# Shaping a minibinder against Endonuclease V

The target is Endonuclease V from Candidatus Naiadarchaeales, possibly just one domain of the protein: MEELFPQKLTLKEANEFQDKLAARLILEDDLNDSIEKIGAATMHTRGDFITISAAIFKTDSDLKKFEIIDKNIVREKSPFPAVPGLESFRDGEILTRILRGFSKPDLFFIEGHGVNHPHKLGLASHVGLALDLPTIAVSRDFIAGRIQTVDGKDAIVENGEARGAILKSGTLKIYVSPGHRISWQTAFELAKKCTKSIYPEPLKIVQQNMIEAINSAVKT

The starting design is a minibinder of 66 residues: MSYYEQLRRAFREAARRVGLKSLAEFEDDVVQLFPAEDDDDDDDYVVIALRLRSGRVVRIKLPRRR

This is the structural model for those sequences.
Amino acid sequence: MEELFPQKLTLKEANEFQDKLAARLILEDDLNDSIEKIGAATMHTRGDFITISAAIFKTDSDLKKFEIIDKNIVREKSPFPAVPGLESFRDGEILTRILRGFSKPDLFFIEGHGVNHPHKLGLASHVGLALDLPTIAVSRDFIAGRIQTVDGKDAIVENGEARGAILKSGTLKIYVSPGHRISWQTAFELAKKCTKSIYPEPLKIVQQNMIEAINSAVKT
Amino acid sequence: MSYYEQLRRAFREAARRVGLKSLAEFEDDVVQLFPAEDDDDDDDYVVIALRLRSGRVVRIKLPRRR
Repeated sequence: MEELFPQKLTLKEANEFQDKLAARLILEDDLNDSIEKIGAATMHTRGDFITISAAIFKTDSDLKKFEIIDKNIVREKSPFPAVPGLESFRDGEILTRILRGFSKPDLFFIEGHGVNHPHKLGLASHVGLALDLPTIAVSRDFIAGRIQTVDGKDAIVENGEARGAILKSGTLKIYVSPGHRISWQTAFELAKKCTKSIYPEPLKIVQQNMIEAINSAVKT
Repeated sequence: MSYYEQLRRAFREAARRVGLKSLAEFEDDVVQLFPAEDDDDDDDYVVIALRLRSGRVVRIKLPRRR
């Protein structure tokens, strides 16, 4: 079995590993025509601990209604520091293990970065390779590239390649990038369809679940 | 400034402190990354420890992600 989340790497080795895996990404649509199940995951770090909240949703044909059919929230010690651009070495194995325990969705929304990343391997791309499933990254943090208008969208472009797009709501922005087995255009359109205000609803729900779990742990 | 750009700025400052010429040279010199000690955990900042080839440990401070 190939090790996809090695723990003992120098910084240079980590970046080289990301470059190597990024070459394996599929950035064309390779997902079901009918989207009936959507996964979502988010993370919170405090001290040595990471809290990961994930769920699978049954949805309707318009991608407007979301019913939880699986969920899990875990709190584990961080094996890797919170370094920008290396989040997948911190979160990826734990997240992959949680997601493998669920019924299989048509795609996952993962809070973090995708192909729009300094080494083209954000958390959503890394986990997408590990699961061999379509993944979409959504983040409030702009990490790489330049913004260009492409077909009426604010695309994020690097080296002549569109790697994501901006979804705006008033003055608020989120950054959408394909992770794996999806194009940047489809990733943007699916994120947009799932969004009622400023964030895709599946991600909003898992974030609320995480906040509630953290608050309950403090009380006890 | 993006969270990643703040990391790069912190790396450049760390490189200067230890007498390395460039960000690339500094990044090549980092052989281990680990969390700093938890007693300095702050709602606004996280501390990351970097071990260099010399054995020296350099600490950098970054804003906490939302």

The site centres on a target loop running from Ser78 to Leu86. Nearby lie the target's helical Leu11 and Glu87, and further loops bearing Gly47, Asp48 and Arg140 to Ile143. None of these binders has been made or assayed, so every structure and binding effect is a prediction.

Each variant carries one swap and is compared with the parent, meaning the best design so far.

## The binder's sheet and the target's central loop

F34M changes the binder's Phe34, in strand 1, which only grazes the target's Pro81. The variant ranks lower than the parent. Methionine grazes the same proline, but the backbone hydrogen bond between binder Val30 and target Leu11 disappears. The ring may help hold the strand in place.

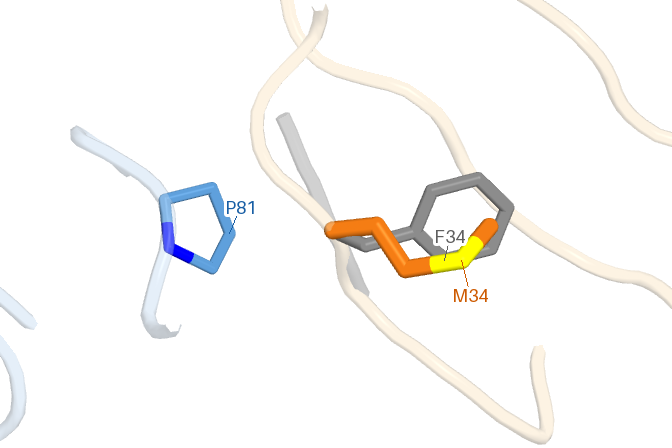
F34M beside the target's Pro81, with the old side chain gray, the new one orange and target residues blue. Throughout, dashed lines are the polar contacts of just the one model drawn; a bond that most other predictions lack is treated as absent in the text.

Next door, the binder's Leu33 rests against the target's Leu11, Pro81 and Val83. The swap L33Q is predicted to weaken binding greatly. No reliable bound arrangement emerges, so new contacts cannot be read. A polar amide probably suits this greasy patch poorly, since it would shed water without finding good hydrogen-bond partners.

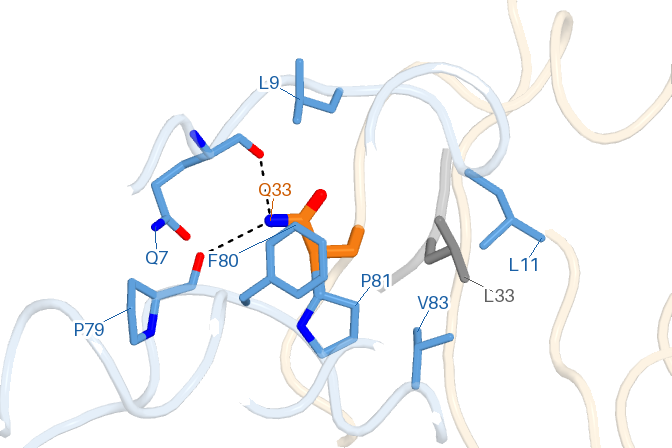
L33Q with the target's Leu11, Phe80, Pro81 and Val83.

In strand 2, I48E replaces a binder isoleucine that lies against the target's Pro81 and Val83. This variant scores far below the parent, and its position on the target is uncertain. Burying a carboxylate against hydrocarbon is costly, which is the likely cause.

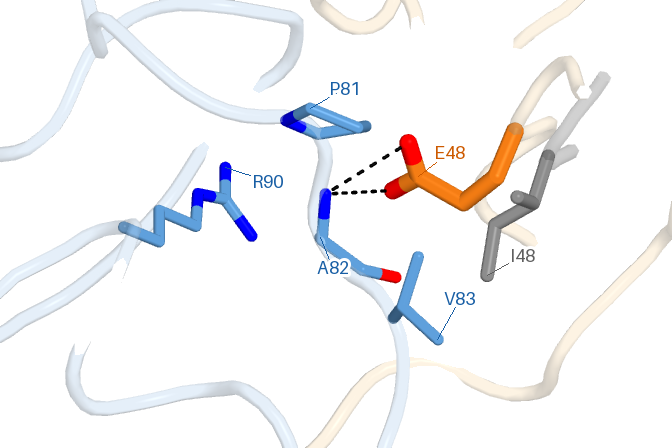
I48E with the target's Pro81, Ala82, Val83 and Arg90.

I48Q puts a neutral amide in place of the same isoleucine, again facing the target's Pro81 and Val83. It too is expected to be a much weaker binder, with no dependable placement. Charge alone therefore cannot explain the glutamate result; the position seems to need a nonpolar side chain.

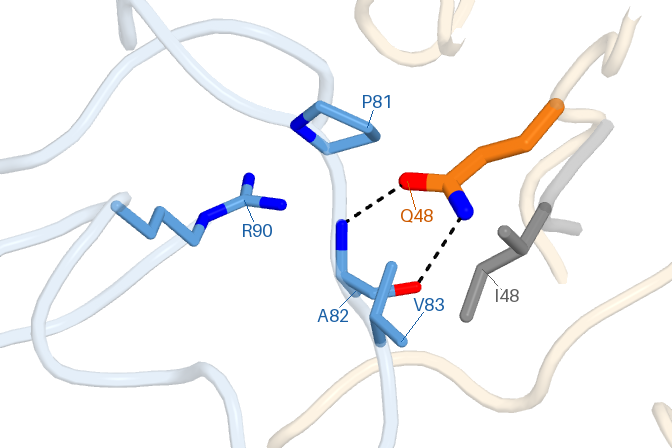
I48Q with the target's Pro81, Ala82, Val83 and Arg90.

## Helix 1 and the edge of strand 1

The binder's Phe11, in helix 1, presses against the target's Leu11. With F11M, the design is inferior by the score. Methionine hardly reaches the leucine, and a salt bridge from binder Arg65 to target Glu87 is lost. A flexible chain plausibly fills this space less well than a broad, rigid ring.

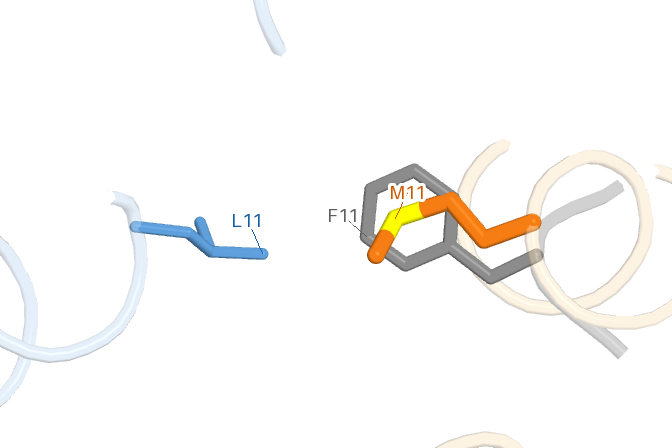
F11M beside the target's Leu11.

F34V returns to the strand 1 phenylalanine that skims the target's Pro81. The variant ranks far lower and yields no trustworthy complex. Valine generally suits strands, so the loss of side-chain bulk is a likelier cause, though the sparse target contacts cannot confirm it.

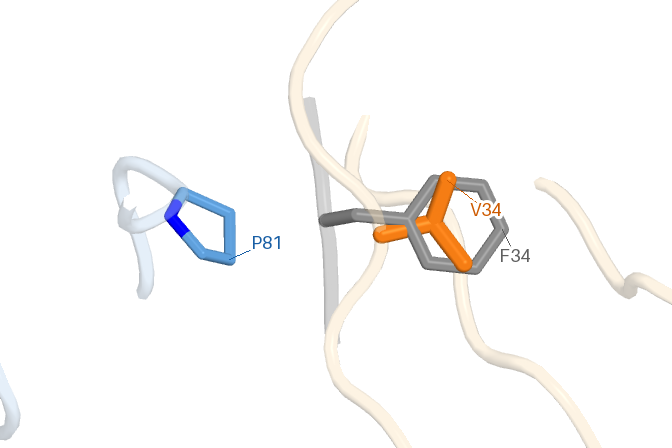
F34V beside the target's Pro81.

F11L offers another aliphatic substitute for the binder ring that meets the target's Leu11. Predicted binding is much weaker. The new leucine keeps that contact, and binder Asp28 gains a salt bridge to target Lys12, but binder Val30 loses both its packing and its backbone hydrogen bond with target Leu11. Taken with methionine, this suggests that the ring supports the surrounding interface in a way that hydrophobicity alone does not.

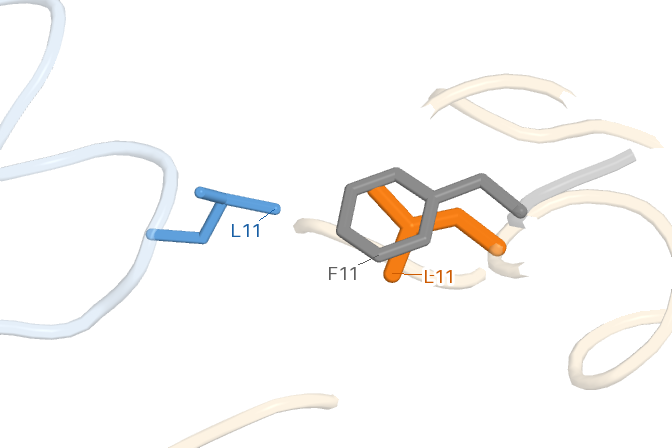
F11L beside the target's Leu11.

With F34L, leucine takes over from the binder phenylalanine at the fringe of the target's Pro81. The design scores far below the parent, and no convincing bound structure is obtained. Phe34 may have a structural job within the binder, since so light a touch on the target hardly explains the result.

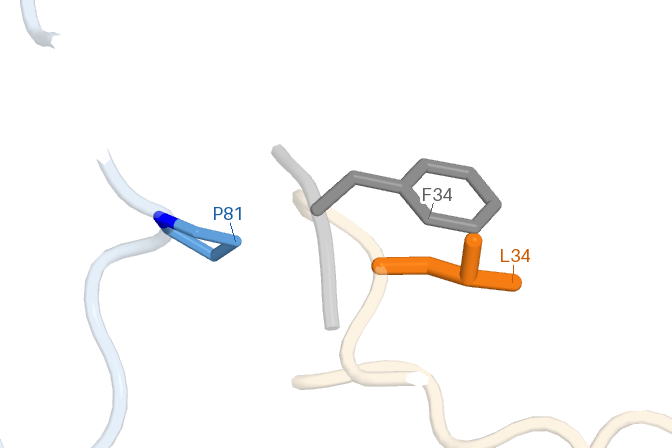
F34L beside the target's Pro81.

## The two ends of strand 1

The binder's Pro35 contacts only the target's Pro81. The swap P35Y is predicted to strengthen binding, and this variant becomes the parent. Tyrosine keeps the Pro81 contact, extends to the target's Gly47 and Asp48, and hydrogen bonds to the backbone of Gly47 and Ala82. The gain probably comes from spanning neighbouring target loops, with a ring for packing and a hydroxyl suited to exposed backbone.

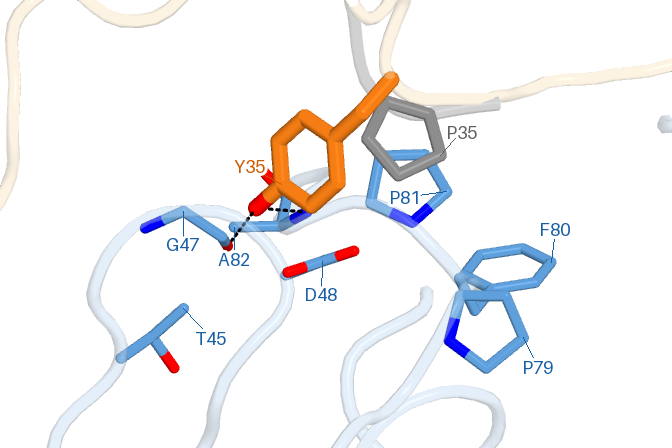
P35Y with the target's Gly47, Asp48, Phe80, Pro81 and Ala82.

In the loop before strand 1, the binder's Val30 touches the target's Leu11 and shares a backbone hydrogen bond with it. V30I, made on the Tyr35 parent, ranks lower. Isoleucine still packs there, but the hydrogen bond is gone, perhaps because the extra carbon pushes the backbones apart. Contacts also shift at the binder's N-terminus: Ser2 and Tyr3 engage target Ile143, Tyr4 releases it, and Tyr3 bonds to target Glu87. These additions evidently do not compensate.

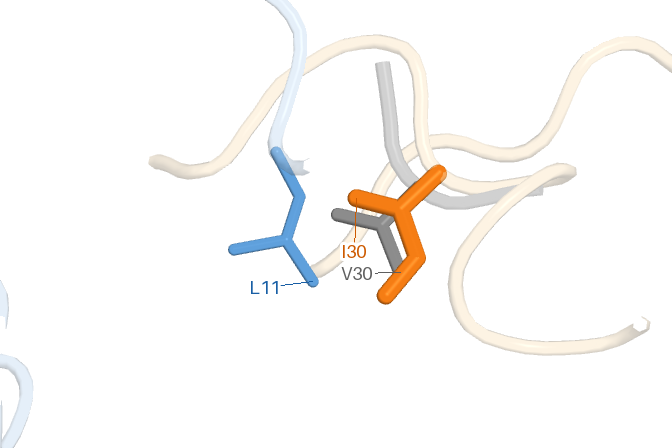
V30I beside the target's Leu11.

## The binder's helices and sheet around Pro84 and Leu11

L7R alters a helix 1 leucine that sits against the target's Val83 and Pro84. The variant is superior by the score and takes over as the parent, carrying both Arg7 and Tyr35. Arginine still packs against Pro84 and adds a hydrogen bond to its backbone. Its long stem can cover the proline while its tip donates to a carbonyl, which likely explains the advantage.

The neighbours adjust as well. Binder Tyr3 gains a backbone hydrogen bond with target Phe142 and packs against Ile143, while target Val83 trades the binder's Leu33 and Ile48 for Leu62.

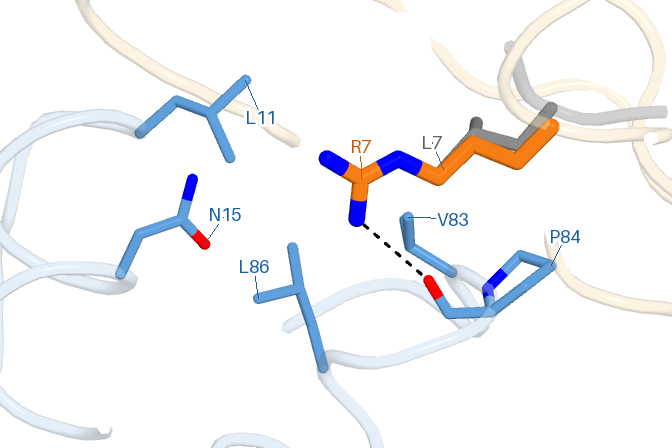
L7R with the target's Val83, Pro84 and Leu86.

E27K reverses the charge of a helix 2 glutamate that leans on the target's Leu11. The variant is expected to be a far weaker binder, and its docking is unresolved. Repulsion from the target's nearby Lys12 is one possibility, but Glu27 has no salt bridge to the target in the parent, so the contacts leave the cause open.

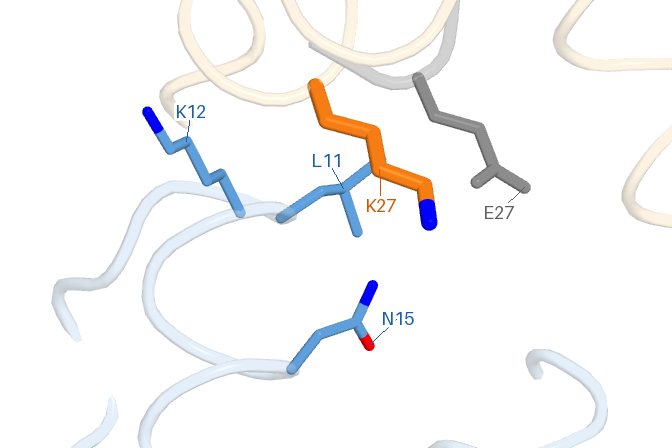
E27K with the target's Leu11, Lys12 and Asn15.

F34L now appears on the parent with Arg7 and Tyr35, where binder Phe34 brushes the target's Pro79 and Pro81. It scores below that parent, though the drop is less severe than before. Leucine retains only a faint contact with Pro81. The added hydrogen bonds elsewhere may cushion the swap, yet phenylalanine remains preferred.

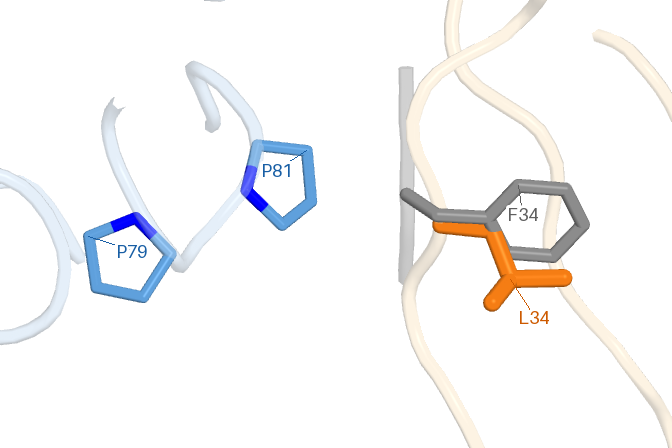
F34L with the target's Pro79 and Pro81.

L33F enlarges the binder leucine that now nestles among the target's Leu11, Phe80 and Pro81. The design is far inferior by the score. Phenylalanine keeps those contacts and adds the target's Val83 and Leu86, while binder Tyr3 loses target Ile143. The ring may wedge the surfaces out of register, so touching more residues need not mean a better fit. Together with glutamine, this points to a need for both nonpolar character and moderate size.

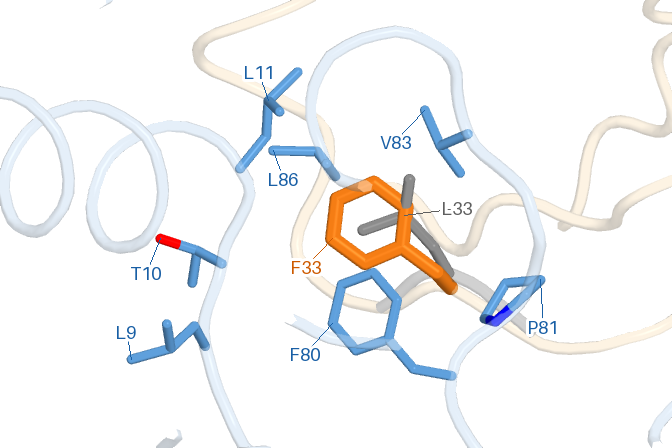
L33F with the target's Leu11, Phe80, Pro81, Val83 and Leu86.

R7F puts a ring in place of the binder arginine that packs against the target's Pro84 and bonds to its backbone. It ranks far lower than the parent. Phenylalanine contacts Val83 and Pro84 but cannot supply that hydrogen bond. Binder Tyr3 lets go of target Phe142 and Ile143, and binder Val30 loses its backbone bond to target Leu11.

New links from the binder's Asp28, Leu33 and Tyr35 to the target's Lys12, Val83 and Ala82, respectively, do not offset this. Since arginine outranks both leucine and phenylalanine, a hydrogen-bond donor appears valuable here.

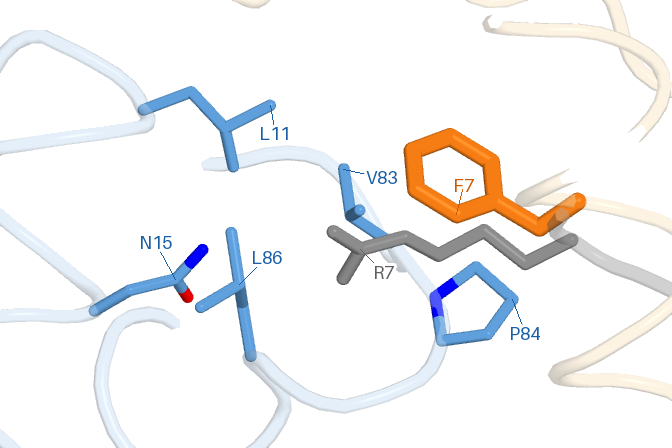
R7F with the target's Val83, Pro84 and Leu86.

## The whole interface

The best design carries P35Y and L7R. It ranks far higher than the start, and its interface is predicted with confidence.

Its sequence is: MSYYEQRRRAFREAARRVGLKSLAEFEDDVVQLFYAEDDDDDDDYVVIALRLRSGRVVRIKLPRRR

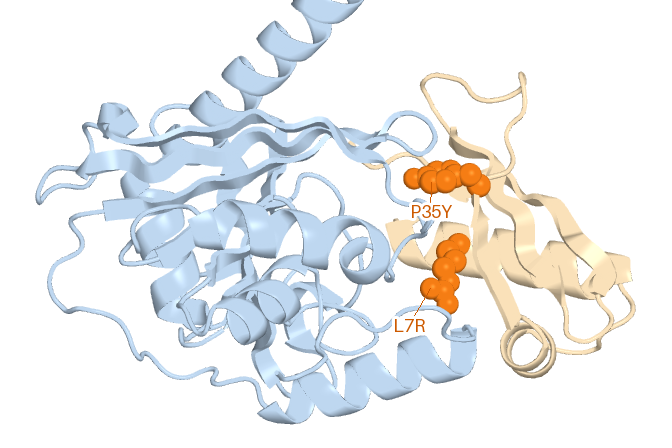
The final complex, with the target pale blue, the binder pale orange and the side chains that differ from the start as orange spheres.

The predictions favor a closely fitted nonpolar centre over the target's Leu11, Phe80 and Pro81. On the binder, that means a medium aliphatic side chain at Leu33, a nonpolar one at Ile48, an aromatic ring at Phe11, and a compact Val30 that preserves the backbone bond to target Leu11. Phe34 and Glu27 are best retained, although their contacts do not reveal why.

Around this centre, the favored side chains combine packing with hydrogen bonds to target backbone. Binder Arg7 does both at Pro84. Binder Tyr35 reaches from Pro81 to Gly47 and Asp48, though its backbone partner varies between models and is Phe80 in the final one. The binder's Ser2, Tyr3, Tyr4 and Arg66 cover the target's Arg140 to Ile143 loop, but no swap probes their importance.

The computed results argue against polar groups at binder positions 33 and 48, extra bulk at 30 and 33, aliphatic replacements for the rings at 11 and 34, lysine at 27, and a purely hydrophobic side chain at 7.